# Fitting a minibinder to RNA pyrophosphohydrolase

A phenylalanine on the greasy N-terminal helix of an Anaerolineae RNA pyrophosphohydrolase marks the site where a 78-residue, three-helix minibinder is modelled to sit. Every structure and outcome here is computed, and none is confirmed by experiment.

Target: MLRLLYLAYNLYIFIFRPVTVGVRVILAKEGRVLLVRHTYREGWHLPGGGIQRRETVETAARREVREEAGAEVGKVQLVGVYSNLEGYASGHNILFASEDFEIVGKPDREIAEARFFARDELPPDMFAGHRRKAEEYLDGEIPSNTGAW

Starting binder: MSAFERLAKALAKKLRDDPKAFNALLEFYLELKEAHVKAEYKKRGLPFDPDSYAELKDFYRGQARAILKDFIREELGQ

Swaps are always in the binder. Each mutant is built from and compared with the running best, initially the starting design.

## The target's N-terminal helix and nearby strands

Would L7M/R73Y tighten or loosen the grip on the target?

Prediction: Loosen it. Binder L7 rests against target L4, while binder R73 hydrogen-bonds to target Q52. The mutant cannot be placed reliably, and either swap could be responsible.

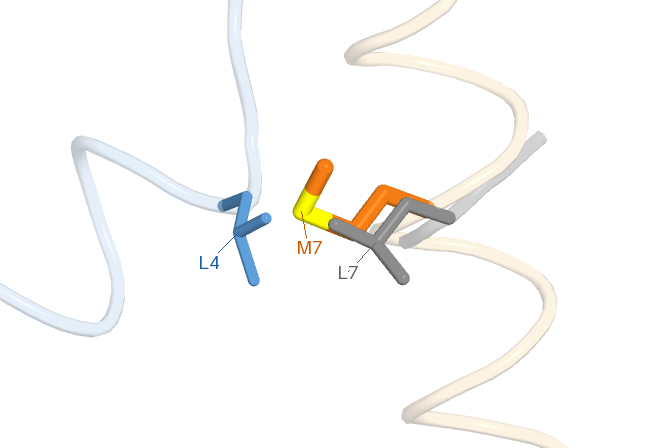
L7M overlaid on the earlier pose beside target L4, with the old side chain gray, the new orange and target residues blue. Each close-up shows one of several predicted models, with close polar atoms joined by dashes; a bond that most other predictions lack is treated as absent in the text.

Is complex formation favoured or disfavoured by A8M/E55H/F59T?

Prediction: Strongly disfavoured. Binder A8 touches target L4, binder E55 hydrogen-bonds to target W149 and the G129 backbone, and binder F59 covers the strands around target G91. Polar anchoring and packing may both suffer, though the new arrangement is uncertain.

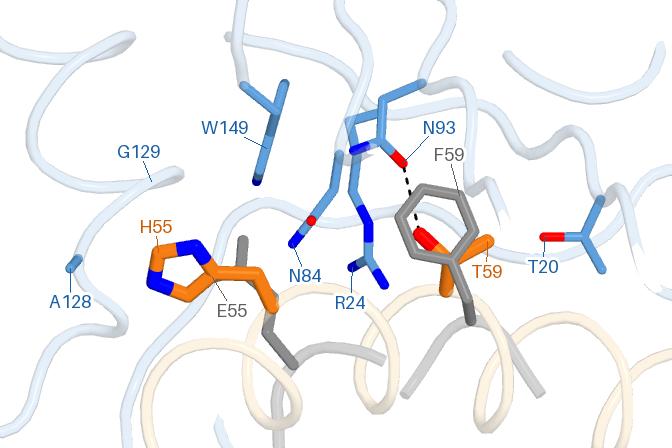
F59T and E55H near target N93, G129 and W149.

Should K33L/I67L be considered a downgrade from the running best?

Prediction: Yes, a large one. Binder K33 hydrogen-bonds to the backbone of target F14, I15 and R17 at the helix's end, which leucine's side chain cannot do. Binder I67, against target N10, L11 and F14, also changes shape, and no dependable pose emerges.

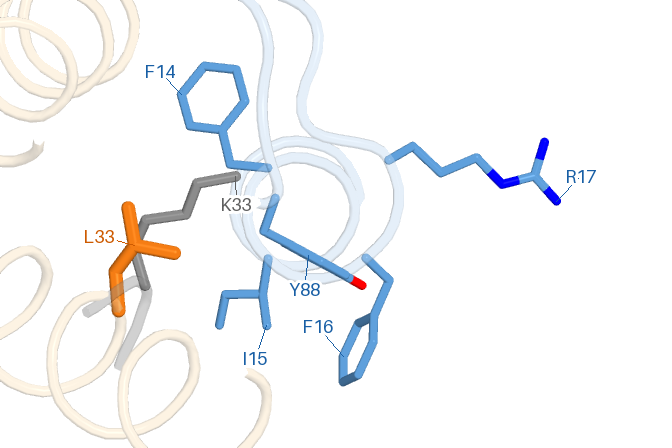
K33L beside target F14, I15 and R17.

How does L32A/K33F look for binding?

Prediction: Very poor; binding deteriorates sharply. Alanine offers target I15 less surface than binder L32 does, and phenylalanine cannot replace binder K33's hydrogen bonds. The placement is unresolved, but losing that lysine is a plausible cause shared with the previous mutant.

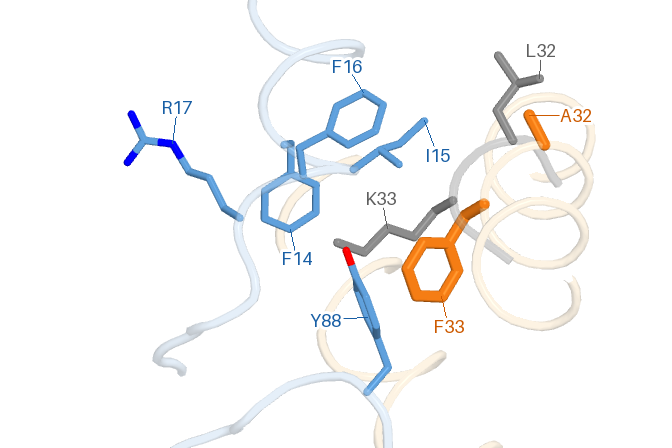
K33F and L32A near target F14, I15 and R17.

Would G62N/L68I/K69R strengthen or weaken the hold?

Prediction: Weaken it greatly. Binder G62 grazes target G49 and G50, binder L68 brushes target L7 and L11, and binder K69 just reaches target Q52. Asparagine may crowd the glycine loop, although no trustworthy pose confirms this.

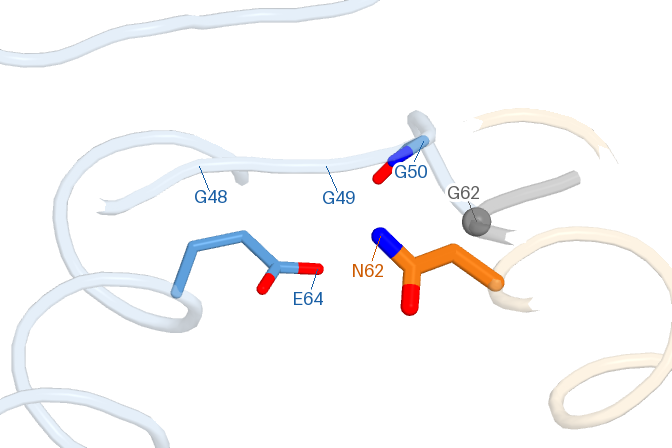
G62N beside target G48, G49, G50 and E64.

Does F4V/L32V favour or disfavour the complex?

Prediction: It disfavours it. Binder F4 has no steady partner, whereas valine there meets target M1; binder position 32 still touches target I15. Elsewhere, binder H36 loses its hydrogen bond to target Y88, perhaps outweighing relief of a repulsion between binder R65 and target R63.

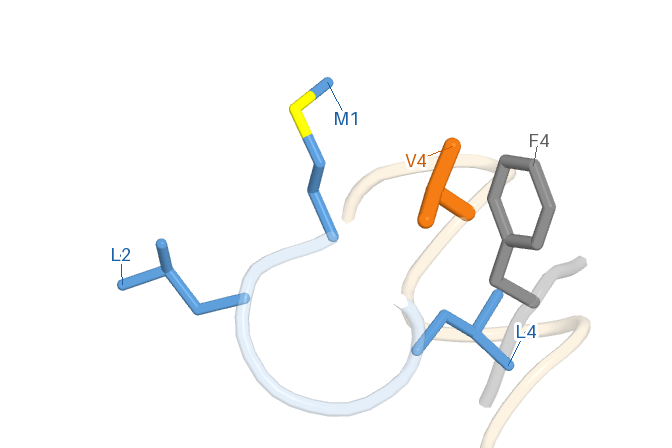
F4V beside target M1, L2 and L4.

## The surrounding loops and the helix flank

Is R61K/K69R a step down?

Prediction: Yes, a steep one. Binder R61 leans on target Y40, and binder K69 skims target Q52. Both swaps preserve charge, yet the mutant has no reliable placement; the contacts do not explain so large an effect.

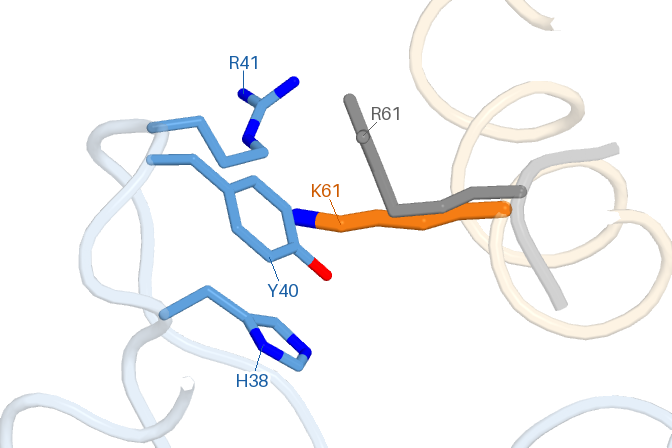
R61K overlaid on the earlier pose near target H38, Y40 and R41.

What is the binding outlook for L7K/L32V/V37Y?

Prediction: Poor; binding falls markedly. Binder L7, L32 and V37 touch target L4, I15 and Y88, respectively. Charge beside a leucine, a shorter side chain or added bulk could each disturb this packing, and the resulting geometry is unclear.

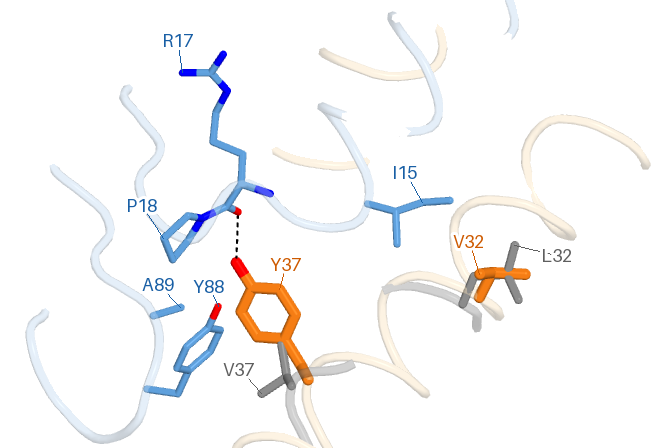
V37Y and L32V near target I15, P18 and Y88.

Would Y60R/E75Y tighten or loosen the grip?

Prediction: Loosen it considerably. Binder Y60 lies against target F14, and binder E75 against target R3. The mutant's pose is doubtful, but it plausibly suffers from adding charge to a hydrophobic patch or removing an acid beside arginine.

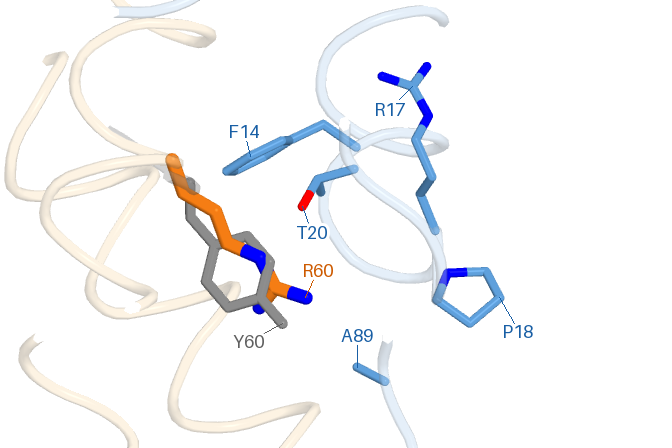
Y60R overlaid on the earlier pose near target F14, P18 and T20.

Is association favoured or disfavoured by R44E/A54Q/F71K?

Prediction: Heavily disfavoured. Binder R44 contacts target Y88, binder A54 lightly meets target R41 and F127, and binder F71 nestles against target L4 and L7. Lysine seems ill suited to those leucines, but the pose is uncertain and no swap is isolated.

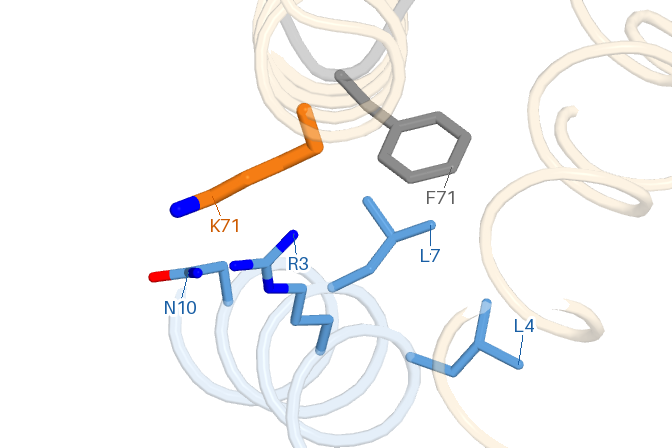
F71K beside target L4, L7 and N10.

Does D70S/F71V/E74D count as a downgrade?

Prediction: Yes, a severe one. Binder D70 hydrogen-bonds to target R53's backbone, and binder E74 pairs with its charge. Shortening both, along with binder F71, may leave their partners out of reach, though the new contacts cannot be established.

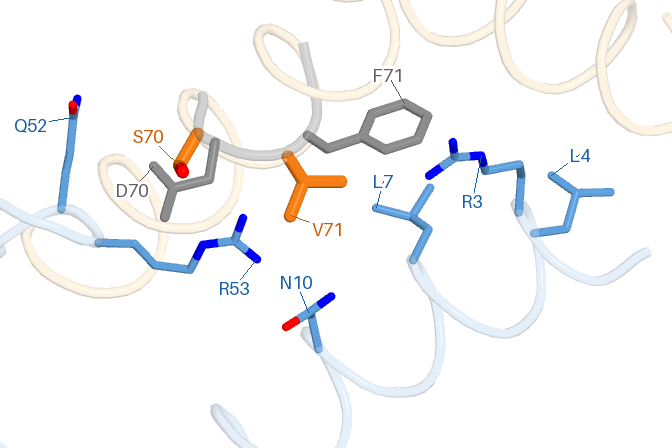
F71V and D70S near target L4, L7, Q52 and R53.

How does L46A/D70W look for binding?

Prediction: Poor; binding deteriorates greatly. Binder loop residue L46 touches target G87, while binder D70 fits against target Q52 and R53. Alanine may be too small or tryptophan too bulky; no convincing pose settles it. The starting design remains the running best.

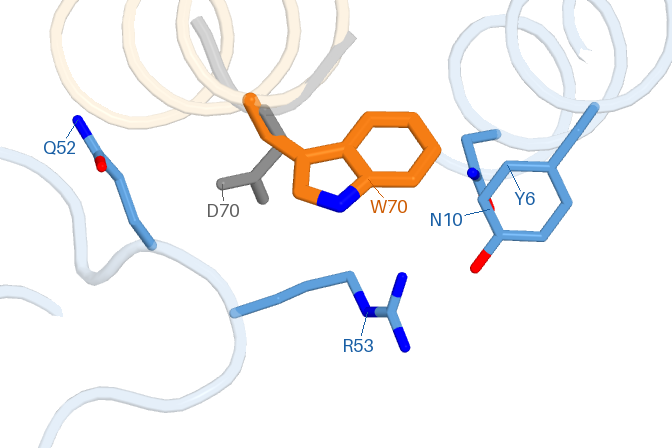
D70W overlaid on the earlier pose near target Y6, N10, Q52 and R53.

## Around target F14, the N-terminus and the strand surface

Would L32R/Y60F tighten or loosen the hold?

Prediction: Tighten it. Binder R32 keeps leucine's contact with target I15, presumably through its hydrocarbon stem. Without the hydroxyl, binder F60 retains target F14 and adds T20, suggesting a snugger fit. Elsewhere, binder D58 gains a salt bridge to target R41, while binder F59 loses target V21 and G22. Both swaps carry forward, their contributions unseparated.

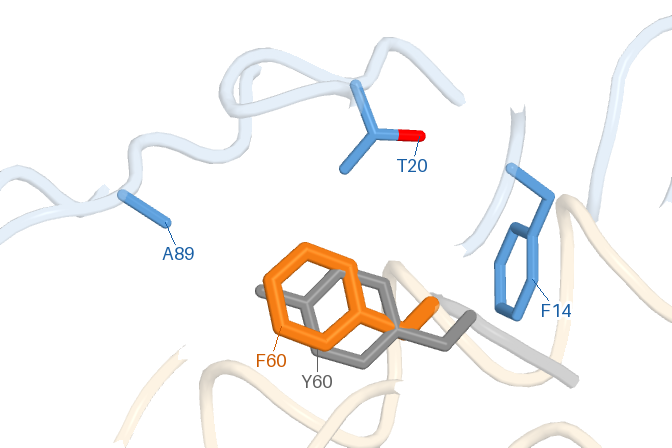
Y60F beside target F14, T20 and A89.

Is complex formation favoured or disfavoured by F4D/R61H?

Prediction: Favoured. In the running best, binder F4 touches target M1; aspartate adds hydrogen bonds to the backbone of target M1, L2 and R3, as suits an acid at a helix's start. Binder H61 keeps arginine's contact with target Y40, adds target H38, and replaces a repulsion from target R41 with a hydrogen bond. Either swap may help, and both are kept.

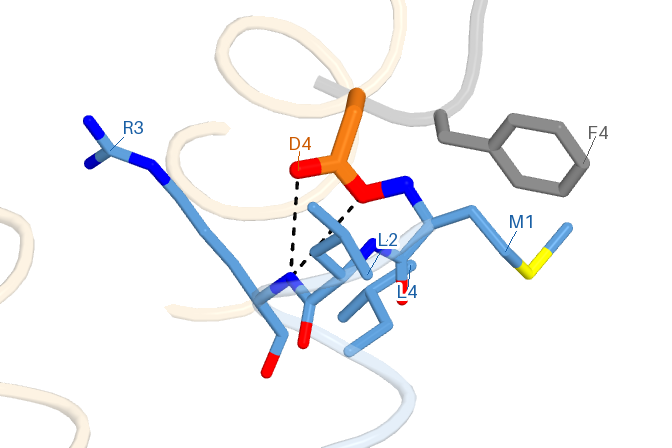
F4D beside target M1, L2, R3 and L4.

Should V37I/F59E/A64L be considered a downgrade?

Prediction: No, an upgrade. Binder I37 reaches target Y88, which valine no longer steadily touches. Binder E59 exchanges aromatic packing for hydrogen bonds to target N84 and N93, and binder L64 offers target F14 more hydrophobic surface than alanine. The gain may be polar, nonpolar or both; all three swaps join the running best.

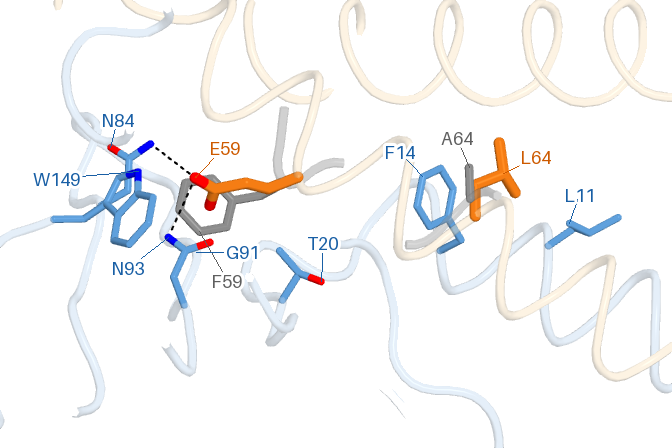
F59E and A64L near target F14, N84 and N93.

How does E55V/F60I/E75Q look for binding?

Prediction: Poor; binding drops steeply. Binder V55 loses glutamate's hydrogen bonds to target G129 and W149. Binder I60 keeps target F14 but gives up P18, T20 and A89, and binder Q75 reduces a salt bridge with target R3 to a hydrogen bond. These losses probably add up, and the swaps are discarded.

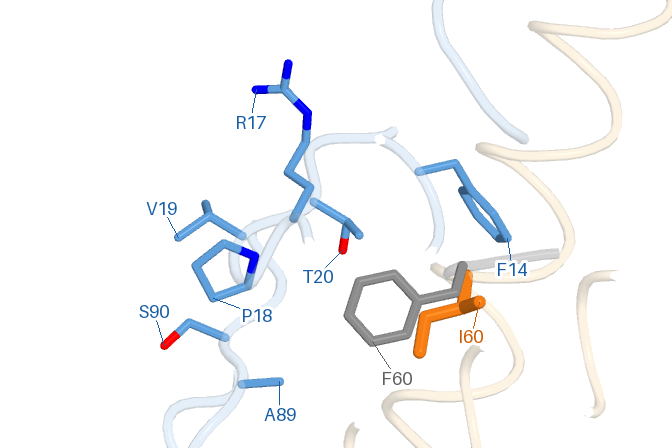
F60I near target F14, P18, T20 and A89.

## The whole interface

The best design carries F4D/L32R/V37I/F59E/Y60F/R61H/A64L. It is predicted to bind far better than the start, with a confidently modelled interface.

Final binder: MSADERLAKALAKKLRDDPKAFNALLEFYLERKEAHIKAEYKKRGLPFDPDSYAELKDEFHGQLRAILKDFIREELGQ

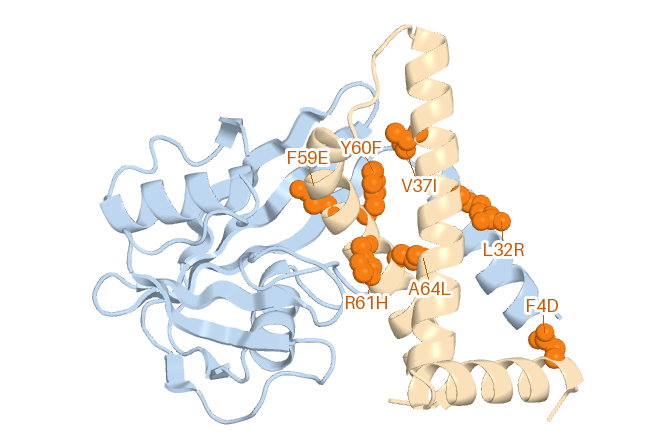
The final complex, with the target pale blue, the binder pale orange and changed side chains as orange spheres.

What does this target want from a binder?

The predictions favour hydrophobic cover for the target's N-terminal helix: binder Y29, F60, L64 and I67 around target F14, and binder F71 against target L7. They favour polar partners at that helix's ends, with binder D4 at its start and binder K33 at its finish.

Further out, the models favour acids: binder E55 and E59 for hydrogen bonds, and binder D58, D70, E74 and E75 for target arginines. Binder I37 and H61 suit target Y88 and Y40, respectively.

The predictions argue against replacing binder K33 with a hydrophobe, removing the acids at 55, 70 or 75, losing the aromatic rings at 60 or 71, or enlarging binder G62. Because every mutant combines swaps, each single-position preference remains an inference.